# Side-chain preferences of a minibinder against a YwqK family antitoxin

The surface that the binder covers on its target, a YwqK family antitoxin from Vitreoscilla, consists of β-strands and their loops, together with a helical stretch near the C-terminus. Aromatic and aliphatic side chains lie there among amides and charged groups. The binder is a 70-residue miniprotein.

Target sequence: MKMWMVAACVALGLAACGTSGGGLRNDAYKQITEKKEEVVAHFNVEGALAANKVATGFYRKLLGKTADGGFVVQDFYSRNDVKQSDPFIISNESGLKAFTNQYTQGELFLYYANGAKLEHSVYEKGLLVSTSTAYYPSGTVFQTNQFENGKLNGRSQFYHPDGKLAANLEYVDGVLVNAEGWSSDGQSVSATNINTLLQQLQGYDDANMQELRRLAQ

Starting binder sequence: MRIRDATILSTEERDGRLYARVRLELEDGSTREAPAALHRLSRRDAAGVYRLWVRDDNLALVAVQAALPR

This is the structural model for those sequences.
């Protein structure tokens, strides 16, 4: 009698092909243990605290508190009451009336005033961690970054407005160790021309920020 | 020669774009100053978190995450 174990070395379920974000882990709203809804801050367009609603600014709603004393908030554009963020956690009362991520904990989803995604990021004790993604107003990806302990670590990527890869950068502990680039027609950019490409990418981001402000008016 | 670290010394704005001057520390322990450009890493923080990058005739392109001095 011969016993032979068949090595089922390839046990891949094809259901994993749908990578469109099975429920993000850190749903701040679900962490509320003490519900409370009130407007706790108004901000002008520059993010400075204001005494009353500013038509071209933002306002912050407190939604509740978590078991460990965190504050779950959500920010809105004053002009049209469209969400600027999903619910997120501020870990310290000092952060409730400030337009900063110093006390942000967990995931942060931001939106343009037309409802398009602006940015997804992850914070631990106010430091960027994990992967972040920024978007064009069109909804296509502009930039991705990987962070560890507040520093770039791993791959960063930029995309042209048409969705083609523009740059692939590699970081170790906040220091760039490799860079590749492509013009919008898909041609590889030489090392001597990479600076020009990076200036163009800065220009895309500046245009995105101009559109952000225009939409919020 | 590779850049080991960078420190933001000052910032200036020209034509609506923010630039920095940085001090670079090289692998051999030497330092020098250079202009740097900035890319946003956070769009919700008035102080900002930036990737900075420099060009130097004898050095590779470098980007170092840094917060602006305030």

Nothing here has been assayed: all structures and effects on binding are a model's predictions. Each variant is made from, and compared with, the best design so far, called the reference. Its replacements are carried forward only if it becomes the new reference.

## Along the target's helical stretch

Isoleucine in place of Trp53, on binder strand 4, leaves predicted affinity about the same. Tryptophan lies against the target's Asn195, Leu198 and Gln199, whereas isoleucine reaches only Leu198, so the ring's extra coverage appears dispensable.

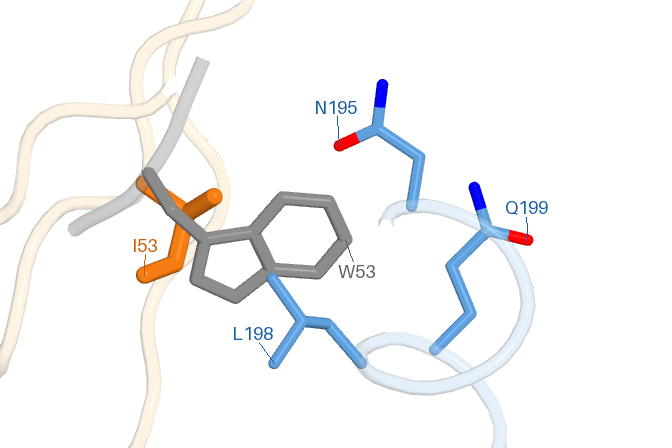
Isoleucine (orange) in place of Trp53 (gray), with target residues Asn195, Leu198 and Gln199 in blue. Only one of the repeated predictions is pictured each time, with dashes for its possible hydrogen bonds; a bond that most other predictions lack is treated as absent in the text.

Tyrosine in place of Leu61, in a binder loop, is expected to make little difference. Contact moves from the target's Ile194 to Leu176 and Asn195, apparently an even exchange.

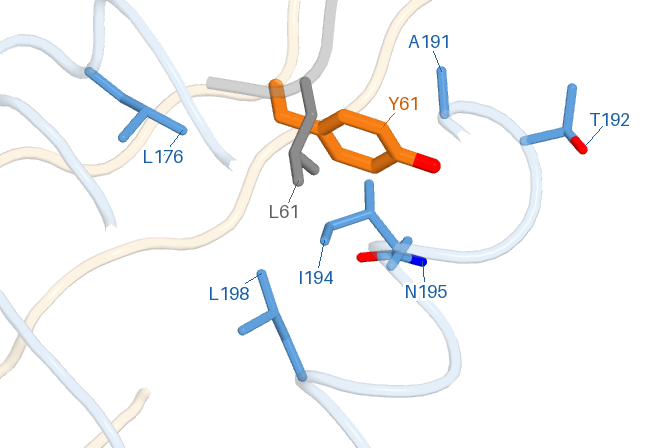
Tyrosine in place of Leu61, near target Leu176, Ile194 and Asn195.

A variant with leucine in place of Ile3, isoleucine in place of Leu18, proline in place of Arg40 and lysine in place of Arg44 is predicted to bind far worse. It cannot be placed reliably on the target. Proline removes the charge that pairs with target Asp205 and Asp206 and may distort binder strand 3, but its effect is not isolated.

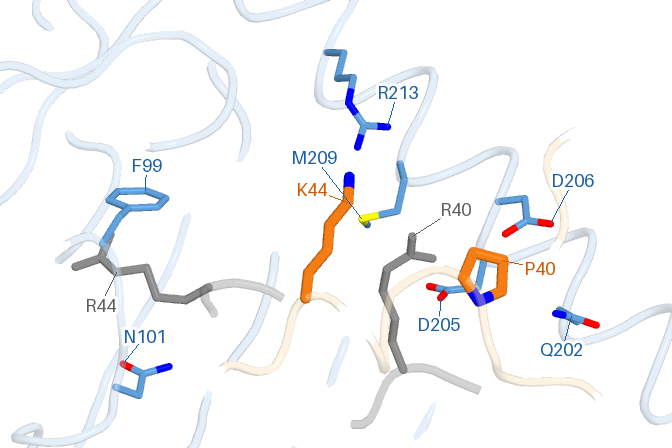
Lysine in place of Arg44 and proline in place of Arg40, overlaid on the reference pose near target Phe99, Asp205 and Asp206.

Lysine in place of His39, on strand 3, is predicted to impair binding. Histidine rests against target Phe158, Leu198 and Gln202 and hydrogen-bonds to the Leu198 backbone. Lysine retains only Gln202 and pairs with Asp205, while the binder's Arg40 loses its salt bridges. The new ion pair seems a poor return for these losses.

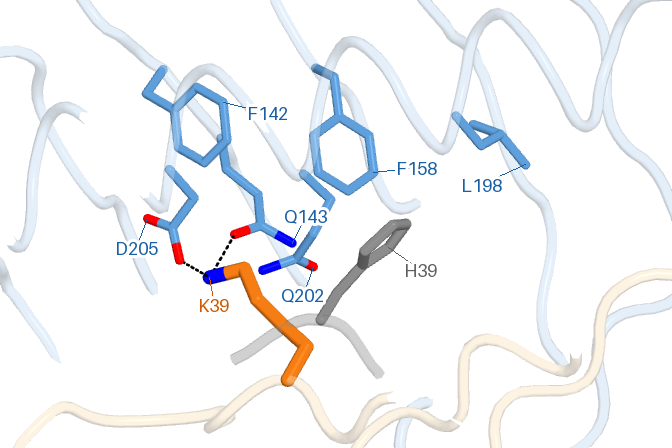
Lysine in place of His39, with target Phe158, Leu198, Gln202 and Asp205.

With glutamine in place of Arg17, on strand 2, predicted affinity hardly moves. A salt bridge to target Asp206 gives way to a hydrogen bond with the Gln199 backbone, suggesting that this charge is optional.

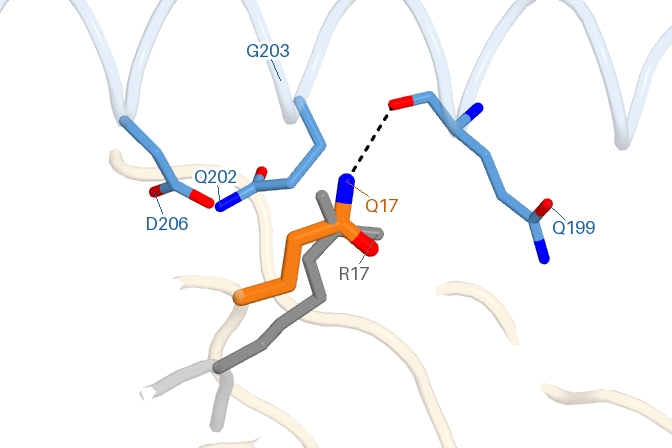
Glutamine in place of Arg17, beside target Gln199, Gln202 and Asp206.

## The binder's central loop and neighbouring strands

Arginine in place of Leu41, in the loop after strand 3, is expected to hurt severely. Leucine sits against the target's Phe147 and Leu152, and this nonpolar patch probably accommodates a charge poorly. The variant's own position is too uncertain to assign contacts.

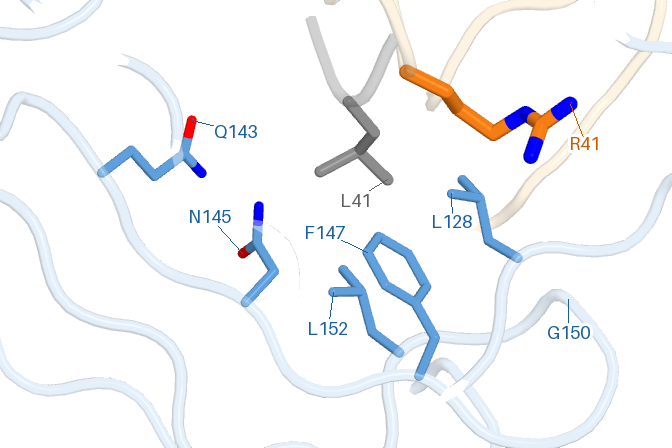
Arginine in place of Leu41, near target Phe147 and Leu152.

Threonine in place of Arg43, lysine in place of Arg44, proline in place of Asp45 and phenylalanine in place of Arg51 together lower predicted affinity. Position 43 loses its salt bridges to target Glu119 and Asp205, and lysine keeps the pairing with Asp75 but not the hydrogen bond to Gln84. Hydrogen bonds from binder positions 45 and 51 also vanish. The combined polar losses may be responsible.

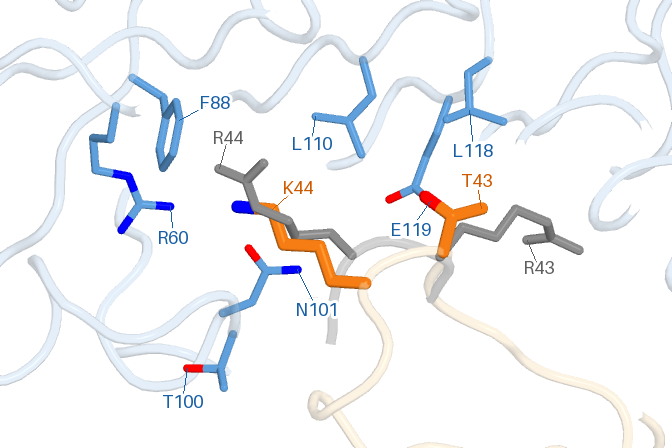
Lysine in place of Arg44 and threonine in place of Arg43, with target Arg60, Leu118 and Glu119.

A variant with arginine in place of Ala37, phenylalanine in place of Arg43, isoleucine in place of Trp53 and glutamine in place of Arg55 is predicted to bind better and becomes the reference. Phe43 keeps the backbone hydrogen bond to target Glu119 and settles among Phe99, Leu110, Leu118, Met209 and Leu212, a hydrophobic pocket suited to an aromatic ring. Arg37 gains a salt bridge to target Asp206, while Gln55 makes little contact. Phe43 and Arg37 are plausible contributors, though neither is introduced alone.

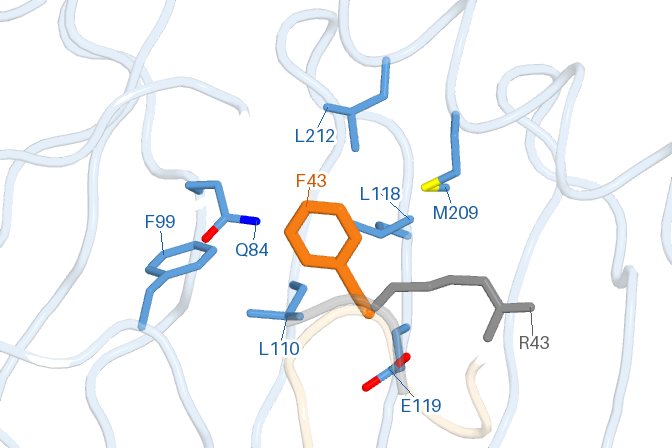
Phenylalanine in place of Arg43, among target Phe99, Leu110, Leu118, Met209 and Leu212.

With alanine in place of Ser42, leucine in place of Asp45, glutamate in place of Ala63 and phenylalanine in place of Val64, predicted affinity is far lower. No dependable model of the complex emerges. Possible causes include removing the hydroxyl that bonds to target Tyr123 and putting a charge beside target Leu176.

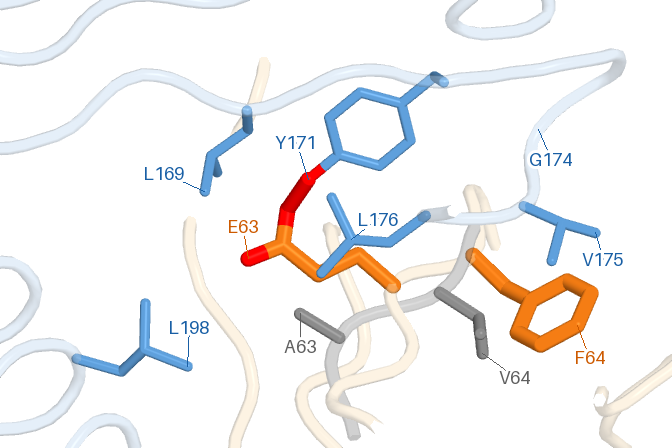
Glutamate in place of Ala63 and phenylalanine in place of Val64, near target Tyr171, Val175 and Leu176.

Isoleucine in place of Arg4, on strand 1, is expected neither to help nor to hurt. Either side chain only grazes the target's Val175.

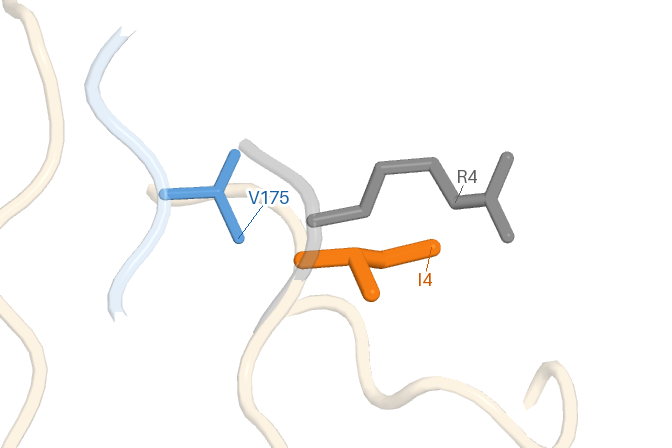
Isoleucine in place of Arg4, beside target Val175.

Glycine in place of Phe43 is predicted to impair binding. The backbone bond to target Glu119 survives, but the hydrophobic packing disappears, the binder shifts, and adjacent loop residues lose contacts with target Thr100 and Asn101. The ring therefore seems both to fill the pocket and to steady the loop.

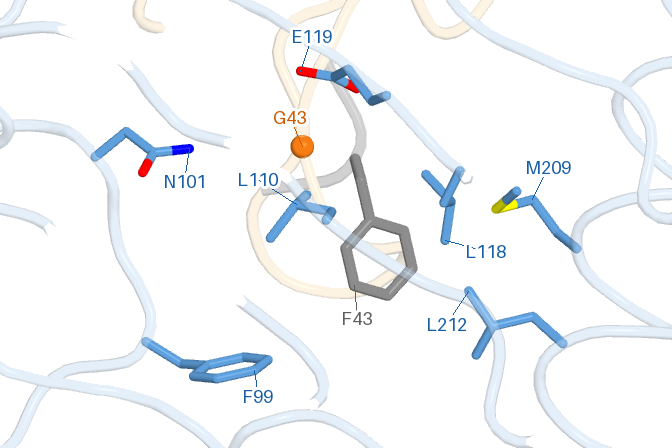
Glycine in place of Phe43, with target Phe99, Leu118, Glu119 and Met209.

## Polar sites on the target's strands

Tryptophan in place of Arg37, lysine in place of Leu41, glutamine in place of Arg51 and threonine in place of Val62 are together expected to hurt. The salt bridge from position 37 to target Asp206 is lost. Lys41 leaves target Phe147 and Leu152 to bond with Gln143 and Asn145, which position 51 no longer reaches. This fits a nonpolar preference at position 41 without isolating it.

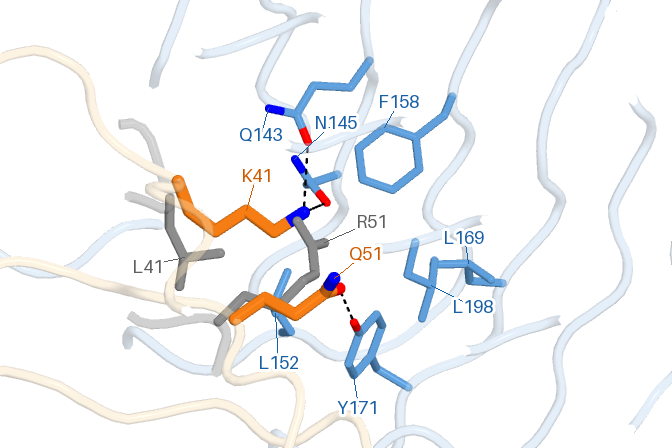
Glutamine in place of Arg51 and lysine in place of Leu41, near target Gln143, Asn145, Leu152 and Tyr171.

Aspartate in place of Arg44 lowers predicted affinity sharply. Arginine pairs with the target's Asp75 and hydrogen-bonds to Gln84, although it lies near the like charge of target Arg60. Aspartate may be repelled by Asp75, but the variant has no trustworthy pose in which to check this.

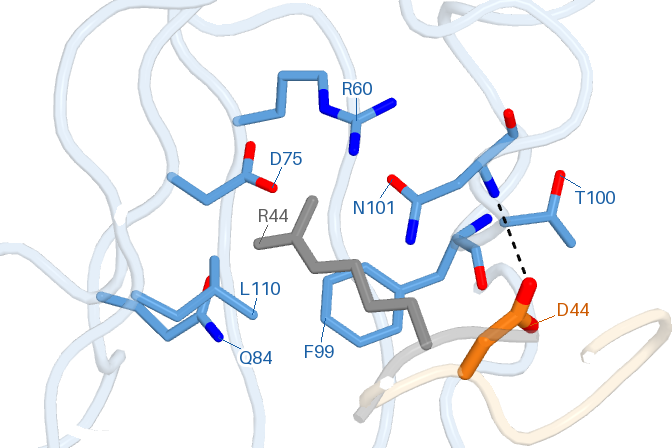
Aspartate in place of Arg44, with target Arg60, Asp75 and Gln84.

Given glutamine in place of Arg37, tryptophan in place of Phe43, lysine in place of Arg51 and valine in place of Leu61, the design is predicted to bind worse. Tryptophan occupies the pocket but misses target Phe99, glutamine forfeits the salt bridge to Asp206, and lysine and valine scarcely reach the target. The decline cannot be assigned to one replacement.

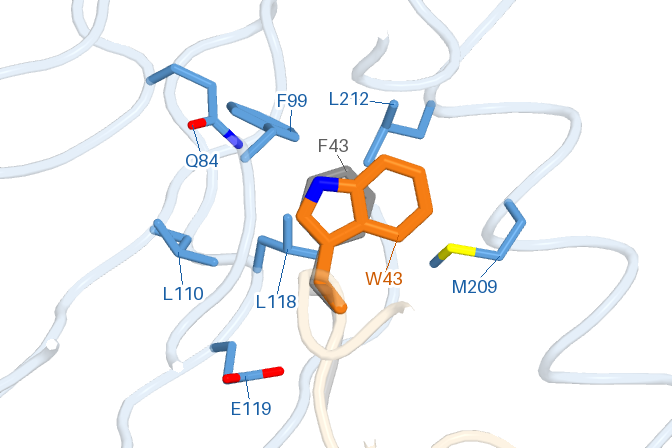
Tryptophan in place of Phe43, among target Phe99, Leu110, Leu118 and Leu212.

Isoleucine in place of Arg51, on strand 4, leaves predicted binding essentially unchanged. Hydrogen bonds to target Gln143, Asn145 and Tyr171 disappear, but isoleucine meets Leu152, and the binder's His39 takes up bonding to Gln143. These gains may compensate for the lost network.

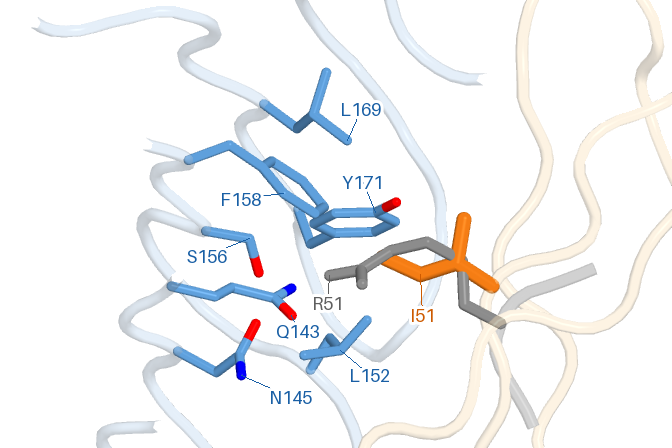
Isoleucine in place of Arg51, near target Gln143, Asn145, Leu152 and Tyr171.

Asparagine in place of Arg44 is predicted to improve binding, and this variant becomes the reference. Asparagine gives up the salt bridge to target Asp75 but still bonds to Gln84, lies against Phe99 and Leu110, and adds a backbone hydrogen bond to Asn101. A neutral amide plausibly suits a site flanked by the target's Arg60 and Asp75, since neither repels it.

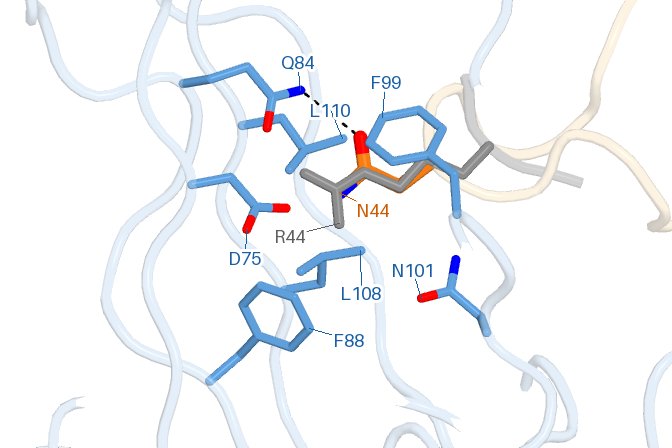
Asparagine in place of Arg44, with target Asp75, Gln84, Phe99 and Asn101.

With serine in place of Ala63, on strand 5, predicted affinity is higher, and the replacement is kept. Alanine makes only marginal contact in the reference. Serine hydrogen-bonds to target Tyr171, nestles against it and Leu176, and pairs backbone to backbone with Leu176. Its small hydroxyl may help secure the binder's strand alongside the target's.

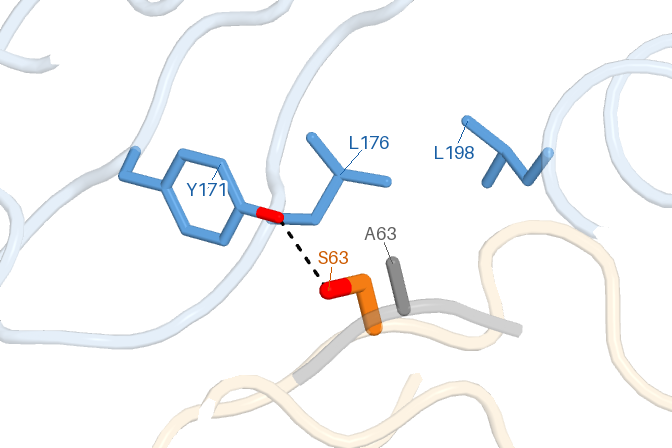
Serine in place of Ala63, beside target Tyr171, Leu176 and Leu198.

## The interface as a whole

This last variant is the best overall and is predicted to bind far better than the starting design. It carries Arg37, Phe43, Asn44, Ile53, Gln55 and Ser63.

Final binder sequence: MRIRDATILSTEERDGRLYARVRLELEDGSTREAPARLHRLSFNDAAGVYRLIVQDDNLALVSVQAALPR

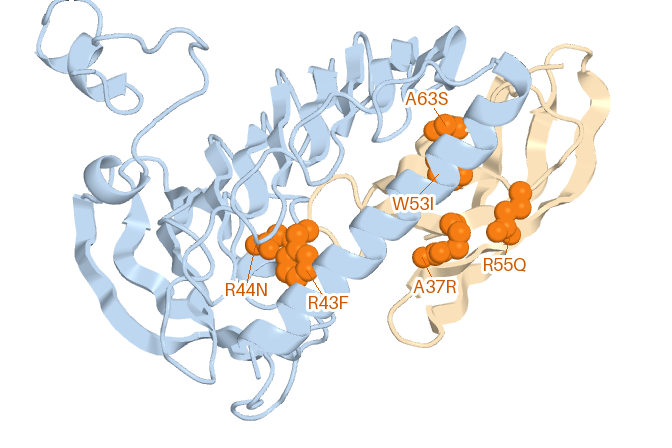
The final complex, with the target pale blue, the binder pale orange and side chains that differ from the start as orange spheres.

The predictions favor an interface anchored by the binder's central loop: a nonpolar Leu41 against target Phe147 and Leu152, phenylalanine at 43 in the hydrophobic pocket, and a neutral amide at 44 beside target Gln84. On the binder's strands, they prefer histidine to lysine at 39 and a small hydroxyl at 63, facing target Tyr171. Arginine at 37 may help through target Asp206, although that evidence comes only from combined replacements. Binder positions 4, 17, 51, 53 and 61 tolerate the single replacements tried.

The changes to avoid, on these predictions, are a positive charge at binder position 41, loss of the side chain at 43 and a negative charge at 44. Proline at 40 and glutamate at 63 are suspect but untested alone. Overall, the modelled surface appears to reward hydrophobic packing and well-placed neutral hydrogen bonds more consistently than salt bridges.